Target, a bacterial nucleotidyltransferase family protein: MDGNDDLKQYSRIPTIEDLVELCRNLNAHQVRYVVVGGFAVIHSGYIRATADIDLLVEDSSENIERLKKALAYLPDGEVDQIADTDFLRYQVVRVAGEITVDLLARAGDVTFPAAKDQIQYETIGGVAIPYLKPSVLIQTKSGIRPKDIQDRIFLQKLIDQNKDYSK

Starting binder, a nanobody (VHH) of 118 residues: QVQLQESGGGLVQPGGSLRLSCAASGSDVSKHIVGWYRQVPGKERELVATIPTKNLLMFADSARGRFTISRGNAKNTVYLQMNNLKPEDTAVYYCWSRPRGDREGETWGQGTQVTVSS

Co-folded model of the target and the binder:
């Protein structure tokens, strides 16, 4: 080995099939979660790629144990090293195996208890996928990255078009 | 028992990049998690990132998408690659370590200044 200290590990771009398999495992273990981030924005109709799968999770010890069991299928994920207190200490817990899964107890100021009544479900391949609604999803996009700005613009337009949604 | 030495700080313009290095040494290095904190003058130190294993990373939301934490081949060096730097990233960056698990015993480096100025 030539001693290169710049080695980095890169995950591939996740596909919708990766999301479905993840959610199948999460649902099978009764994990309390909702999809946020790029896949939720794409579900709302914005055409773009995303580099990871983002999950807003309930940070109870029971749910974290279920989450770790559900994620055990991921190769090289090392999820058994996640401690209950990691969600108190850190804002993002990243499992960066073949695909990247980011786990959040809080997305912006949004927690899972606040989000649970704001979920839209889509069934793909027999798997119910919980997505956060645009009106709450926009609250999670507080970043200064160009794609966060573009996501907020898209979500705001969608909210404005649908703000009289009553049925 | 663990000594930490940072390098790589400096002055950059907005949009620029820096790579910080933290060399960890000592008999207990394998029993510690190593990472990065920063301190803006007049504020408390805040977490930037840690890398408990090469595939499990933990970080502040402000680092997401712009900063990458990684380990060197020797596992005793931890890097913080900072891209698209902004004036609000101006701070003293500290290498930091703590024992694995719930034990106390944090160790801090001397810090390296990062200044992002137009």
């Amino acid at each position: 080995m030539d001693g290169n200290d710049d080695l980095k590990q890169y995950s591939r771009i996740p596909t919708i099939e990766d999301l479905v398999e993840l959610c199948r495992n999460l649902n099978a273990h009764q994990v309390r979660y909702v999809v946020v981030g790029g896949f939720a924005v794409i579900h709302s109709g914005y055409i773009r790629a995303t580099a990871d799968i983002d999950l807003l999770v309930e940070d109870s010890s029971e749910n974290i144990e279920r989450l770790k069991k559900a994620l055990a299928y991921l190769p090289d994920g090392e999820v058994d090293q996640i401690a209950d207190t990691d969600f108190l200490r850190y804002q993002v817990v990243r499992v960066a195996g073949e695909i990247t899964v980011d786990l959040l107890a809080r997305a912006g100021d949004v927690t899972f208890p606040a989000a649970k009544d704001q979920i839209q479900y889509e069934t793909i391949g027999g798997v119910a996928i919980p997505y956060l609604k645009p009106s709450v999803l926009i609250q999670t996009k507080s970043g200064i990255r160009p794609k966060d700005i573009q996501d907020r613009i898209f979500l705001q337009k969608l909210i404005d078009q649908n703000k009289d949604y009553s049925k | 028992q663990v000594q930490l030495q940072e390098s790589g700080g400096g002055l950059v313009q907005p949009g620029g990049s820096l790579r910080l290095s933290c060399a960890a040494s000592g008999s207990d290095v394998s029993k510690h998690i190593v990472g990065w904190y920063r301190q803006v003058p007049g504020k408390e130190r805040e977490l930037v990132a840690t890398i408990p294993t090469k595939n499990l990373l933990m970080f502040a939301d402000s680092a997401r998408g712009r900063f990458t934490i990684s380990r060197g081949n020797a596992k005793n060096t931890v890097y913080l690659q900072m891209n698209n730097l902004k004036p609000e990233d101006t701070a003293v960056y500290y290498c930091w370590s703590r024992p694995r698990g719930d034990r106390e015993g944090e160790t801090w480096g001397q810090g390296t200044q990062v200044t992002v100025s137009s």

The site centres on a target strand running from Q91 to A96. Beside it, loops and helices supply the acidic D76, E78 and D86, the polar Q81, and the larger nonpolar surfaces of I82 and Y90. In the starting design, the binder's CDR2 lies along this strand, with binder N55, L57 and F59 making backbone hydrogen bonds to it. Framework residues add outlying contacts, including a salt bridge from binder R19 to target D6.

All structures and binding outcomes here are computed, not measured. Residues are numbered sequentially along each chain, not by an antibody scheme. Each candidate is made from the best design so far, called the template, and compared with it.

## Candidate 1: F59->E

Problem. Does F59->E make the starting design a better or a worse binder?

Solution. A far worse one, by prediction. Binder F59 rests against target V92 and R94, while its backbone hydrogen bonds to target Q91 and V92. With glutamate there, the model finds no reliable placement for the binder. An acid might seem a good partner for target R94, but the result suggests that this spot needs a ring to cover the valine and the arginine's hydrocarbon stem.

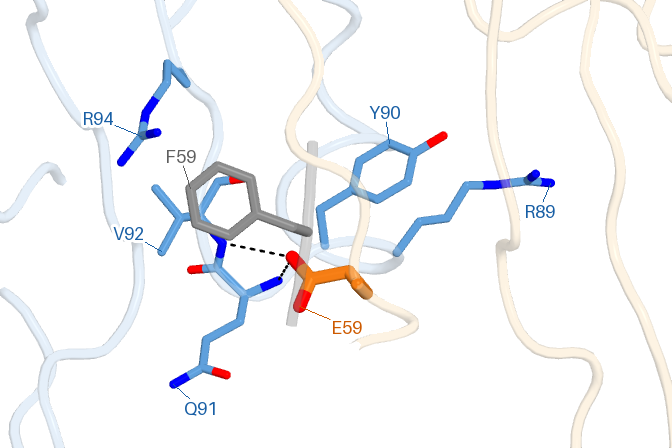
Binder F59->E near target Q91, V92 and R94, with the old side chain in gray, the new one in orange and target residues in blue. Each close-up shows one of several predicted models, with close polar atoms joined by dashes; the description keeps to bonds found in a majority of the models.

## Candidate 2: I33->V/M58->K

Problem. What does I33->V/M58->K do to affinity for the target?

Solution. It sharply reduces predicted affinity. Binder I33, in CDR1, has no steady contact with the target, whereas binder M58 lies against target D86, Y90 and V93. The candidate has no dependable bound arrangement. Valine removes a methyl group that could support the binder's own structure, and lysine brings a charge into a partly nonpolar site. Since they arrive together, this result cannot assign the loss to either.

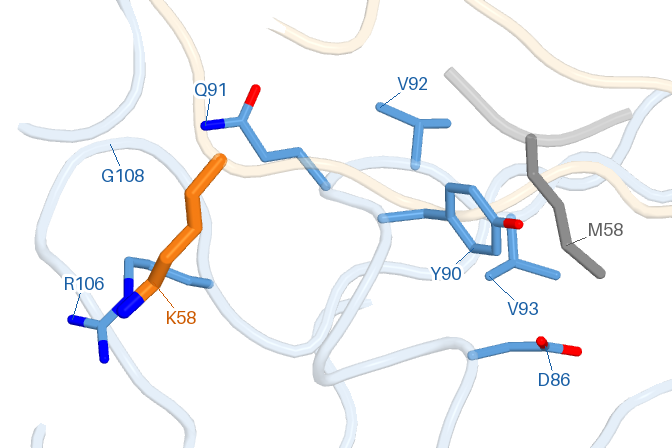
Binder M58->K, laid onto the earlier design's pose, near target D86, Y90 and V93.

## Candidate 3: N55->S/L57->P

Problem. What consequence does N55->S/L57->P have for binding?

Solution. Binding is predicted to become much weaker. In the template, binder N55 pairs backbone to backbone with target A96, and binder L57 does the same with target R94. N55 also touches A96 and hydrogen bonds to the backbone of target D76. After the substitutions, the binder's position is uncertain. Proline lacks an amide hydrogen and fits poorly in paired strands, while serine may be too short to reach D76. Either or both could be responsible.

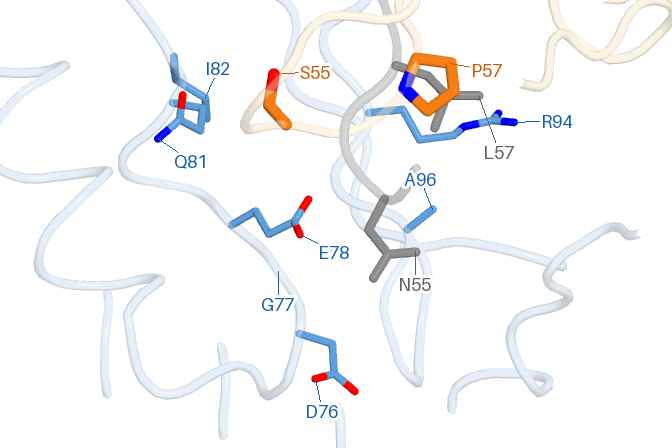
Binder N55->S/L57->P, laid onto the earlier design's pose, near target D76, R94 and A96.

## Candidate 4: L56->F/F59->L

Problem. Would L56->F/F59->L count as an affinity-maturing change?

Solution. No, it severely erodes computed affinity. Binder L56 sits against target Q81 and I82, and binder F59 covers target V92 and R94. Exchanging the two side chains preserves the overall composition, yet no convincing complex results. Shape therefore seems to matter beyond hydrophobicity: a ring may crowd position 56, or leucine may cover too little at position 59.

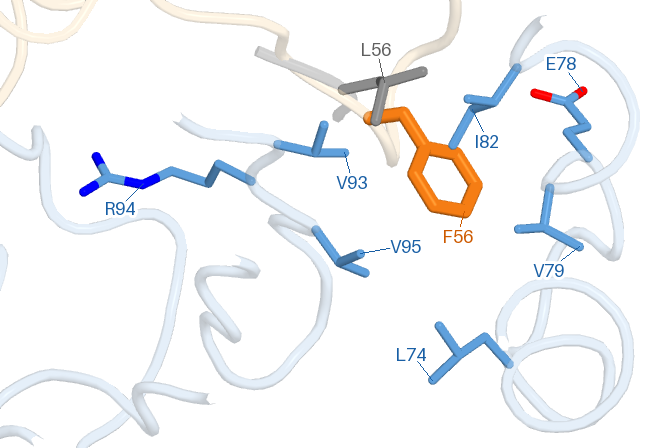
Binder L56->F among target E78, I82, V93 and V95.

## Candidate 5: V29->I/G101->S

Problem. Can the V29->I/G101->S candidate out-bind the template?

Solution. Yes, it is predicted to. Neither binder position, 29 in CDR1 or 101 in CDR3, touches the target steadily before or after, and the salt bridge from binder R19 to target D6 disappears. The contacts thus do not explain the gain. Isoleucine might fill space within the binder, and serine might restrain a flexible loop, but neither is tested alone. Both substitutions are carried forward in the new template.

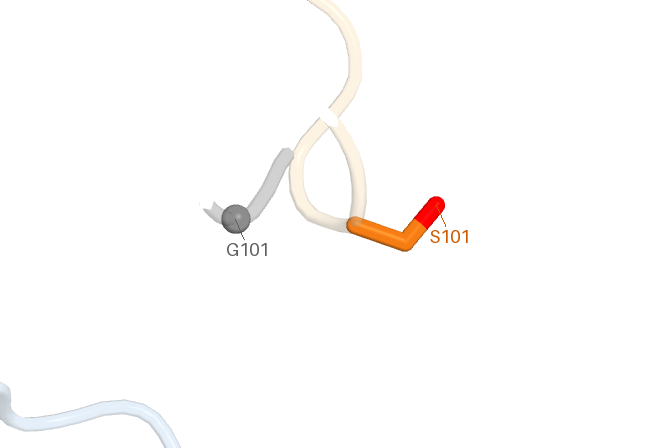
Binder G101->S, with the old binder laid onto the new pose and no target residue near enough to draw.

## Candidate 6: L56->F/M58->W

Problem. Is the L56->F/M58->W candidate a stronger binder than the template?

Solution. No, it is modelled as far weaker. Binder L56 meets target Q81 and I82, while binder M58 meets target D86, Y90 and V93. With two aromatic replacements, the binder can no longer be placed with confidence. Residues two apart in a strand point the same way, so enlarging both plausibly overfills one face and pushes the paired backbones apart. The share of each substitution is unknown.

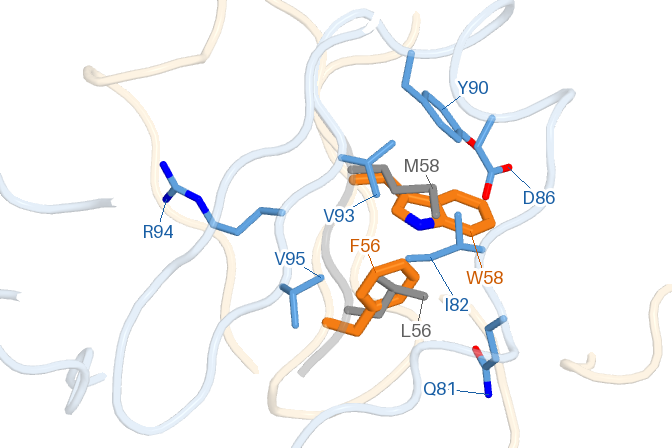
Binder L56->F/M58->W beside target Q81, I82, D86, Y90 and V93.

## Candidate 7: L57->I

Problem. Does L57->I turn the template into a better or a worse binder?

Solution. The prediction is a much worse binder. Like leucine, binder I57 lies against target R94 and keeps the backbone hydrogen bond to it. The candidate even gains a backbone hydrogen bond from binder K54 to target E78 and a contact between binder R64 and target D102. These contacts do not account for the loss. One possibility is that branching closer to the backbone makes the fit less comfortable.

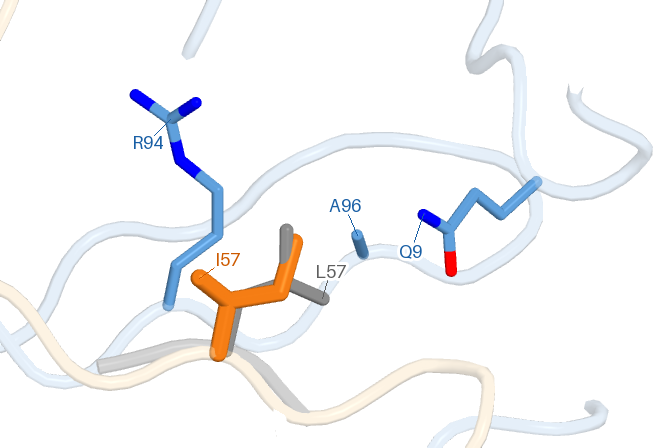
Binder L57->I near target Q9, R94 and A96.

## Candidate 8: F59->E

Problem. With V29->I/G101->S now in the template, what does F59->E do to affinity?

Solution. It greatly reduces expected affinity, as it does in the starting design. Binder F59 still covers target V92 and R94 and pairs with the target backbone at Q91 and V92, and glutamate again leaves no trustworthy binding geometry. The same outcome on two templates strengthens the inference that this patch favors a large nonpolar surface over a negative charge.

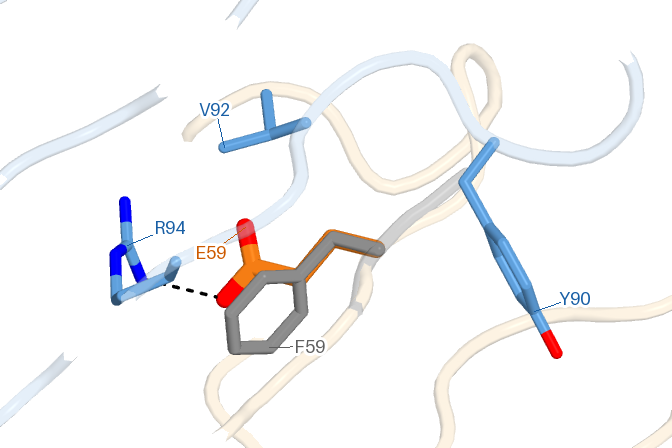
Binder F59->E beside target Y90, V92 and R94.

## Candidate 9: M58->K

Problem. What consequence does M58->K alone have for binding?

Solution. Predicted binding becomes stronger. Binder K58 keeps methionine's contacts with target D86, Y90 and V93, and adds a salt bridge to D86 and a hydrogen bond to the backbone of target Q81. Binder P52 also comes to rest on Q81. Lysine appears to suit both parts of this site, its hydrocarbon stem standing in for methionine while its charged tip finds oxygen partners.

This points to I33->V as the likelier liability in candidate 2, although that substitution is never isolated and the templates differ. M58->K is carried forward with V29->I/G101->S.

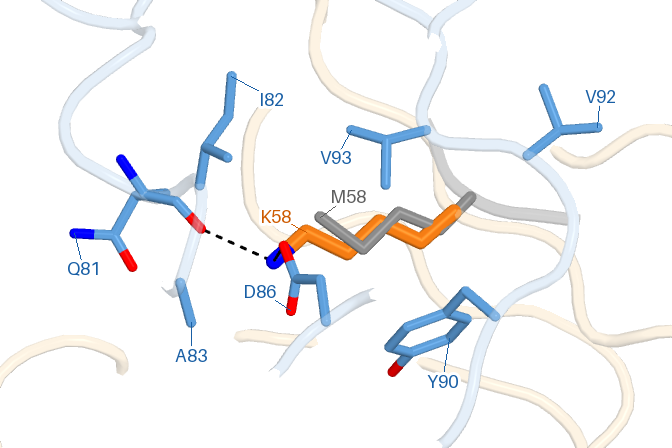
Binder M58->K among target Q81, D86, Y90 and V93.

## Candidate 10: L56->A

Problem. Would L56->A be considered an affinity-maturing substitution?

Solution. No, modelled affinity falls steeply. In the current template, binder L56 nestles against target Q81, I82 and V95. Alanine leaves only a methyl group, and the model cannot settle on a bound position. Leucine probably fills a largely nonpolar hollow beside the target strand that alanine is too short to reach.

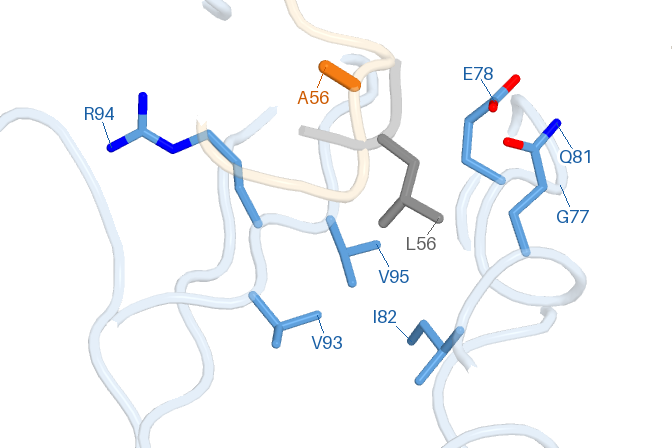
Binder L56->A near target Q81, I82 and V95.

## Candidate 11: R100->T

Problem. Can the R100->T candidate out-bind the template?

Solution. No, the two roughly tie in predicted binding. Binder R100, in CDR3, leans on target Q81, whereas the shorter threonine only grazes it. Giving up both the charge and most of the contact has little effect, which suggests that this arginine contributes little. The template keeps R100.

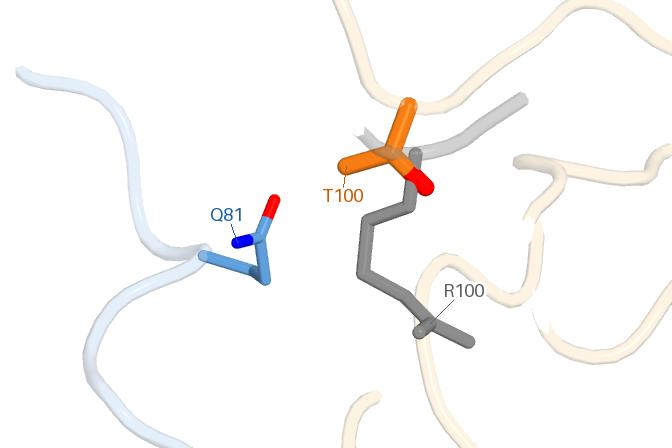
Binder R100->T beside target Q81.

## Candidate 12: L56->M

Problem. Is the L56->M candidate a stronger binder than the template?

Solution. No, it is computed to be much weaker. Binder M56 still meets target Q81 and I82 but loses leucine's contact with target V95, and neighboring binder L57 no longer rests against target R94. Methionine is similar in size to leucine, but unbranched and more flexible. Together with the alanine result, this suggests that leucine's forked shape is what fills the hollow.

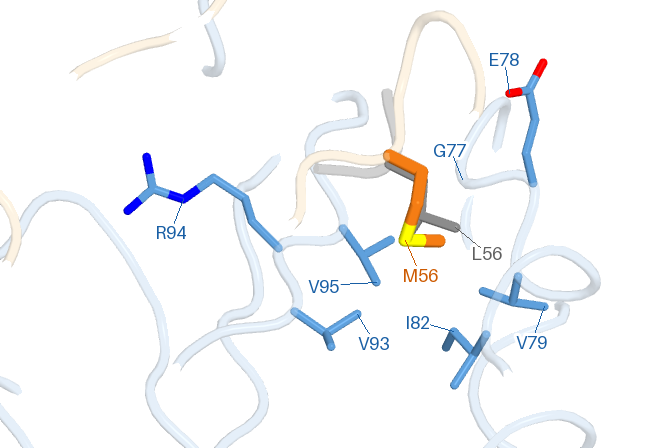
Binder L56->M near target I82, R94 and V95.

## Candidate 13: L57->H

Problem. Does L57->H give a better or a worse binder?

Solution. A far worse binder, according to the prediction. Binder H57 keeps both the backbone hydrogen bond and the packing with target R94. Elsewhere, binder R19 regains its salt bridge to target D6, binder D61 and R64 pick up contacts with target Q91 and V92 respectively, and binder L47 loses touch with target R89.

These shifts offer no clear explanation. As with isoleucine, the local contacts survive and others appear, yet the design suffers, so position 57 may depend on leucine's particular shape.

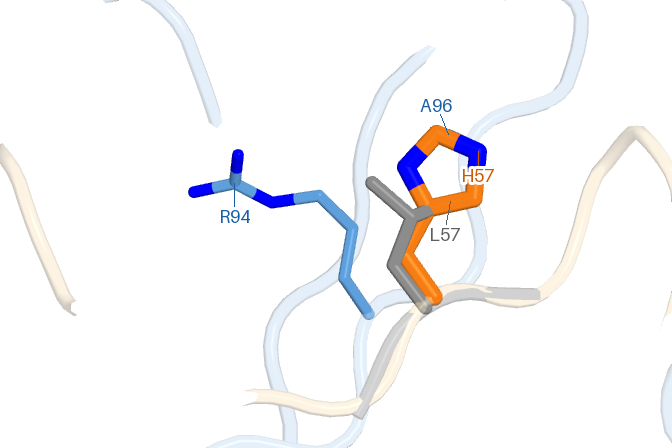
Binder L57->H beside target R94 and A96.

## Candidate 14: K54->M

Problem. What does K54->M do to affinity for the target?

Solution. It reduces predicted affinity by a wide margin. Binder K54 only brushes target Y10 and E78, and methionine retains just a glancing contact with E78. So small a change in contacts does not explain so large a loss. Lysine's charge may attract the acidic region around target E78 from a distance, or help the binder loop hold its shape.

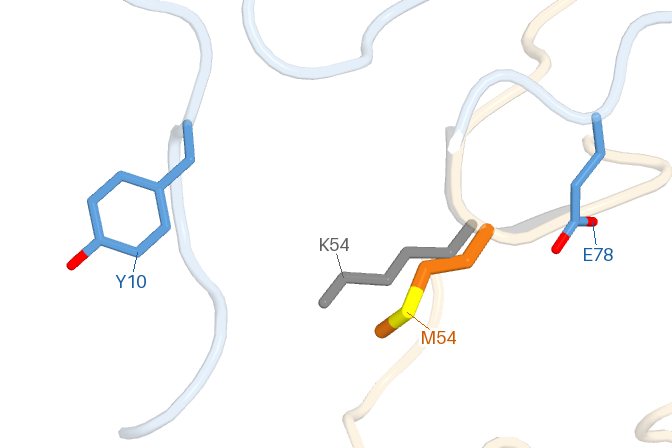
Binder K54->M near target Y10 and E78.

## Candidate 15: R100->Y

Problem. What consequence does R100->Y have for binding?

Solution. Essentially none is predicted. Binder R100 lies against target Q81, while tyrosine makes only marginal contact with it. A large aromatic residue thus fares about as well as arginine or the small threonine, consistent with a tolerant position at the rim of the interface. The substitution is not carried forward.

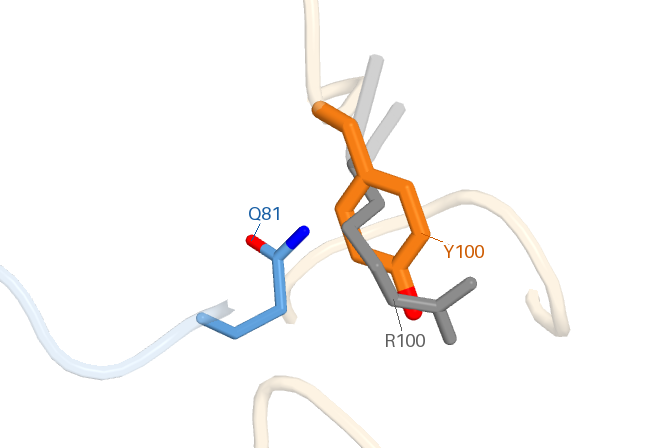
Binder R100->Y beside target Q81.

## The resulting design

The best design overall is candidate 9, which carries V29->I/M58->K/G101->S: QVQLQESGGGLVQPGGSLRLSCAASGSDISKHIVGWYRQVPGKERELVATIPTKNLLKFADSARGRFTISRGNAKNTVYLQMNNLKPEDTAVYYCWSRPRSDREGETWGQGTQVTVSS

It is predicted to bind far better than the starting design, and its interface is modelled with confidence.

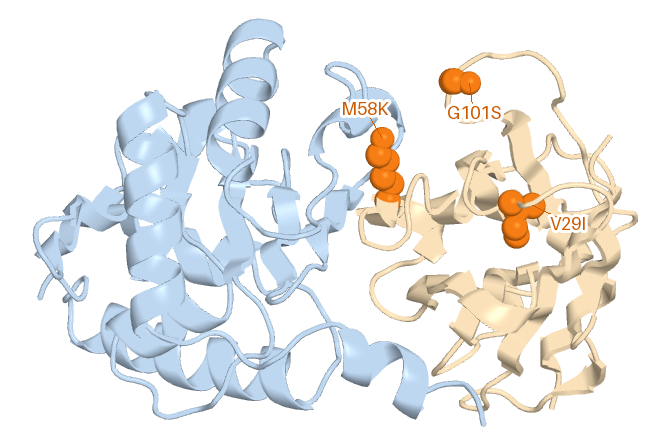
The whole final complex, with the target in pale blue, the binder in pale orange and the side chains that differ from the start as orange spheres.

## What this target wants

The predictions favor a CDR2 that pairs with the target strand through the backbones of binder N55, L57 and F59. Along it, they favor leucine at 56 against target Q81, I82 and V95, leucine at 57 against target R94, and phenylalanine at 59 over target V92 and R94. Binder position 58 does best with lysine, which lies along target Y90 and V93 and ends in a salt bridge to target D86. Around this core, binder Y37, T50 and T53 hydrogen bond to target R89, Y90 and E78 respectively, though no candidate tests them.

The predictions also favor keeping binder K54 and the I29/S101 pair, and more tentatively I33, despite little or no direct contact. Binder position 100 tolerates both replacements tried. They disfavor an acid at 59, alanine or methionine at 56, isoleucine or histidine at 57, and methionine at 54. Proline at 57 and aromatic bulk at 56 or 58 also look risky, though they appear only in paired substitutions. Along this strand, even a seemingly conservative exchange can carry a large predicted cost.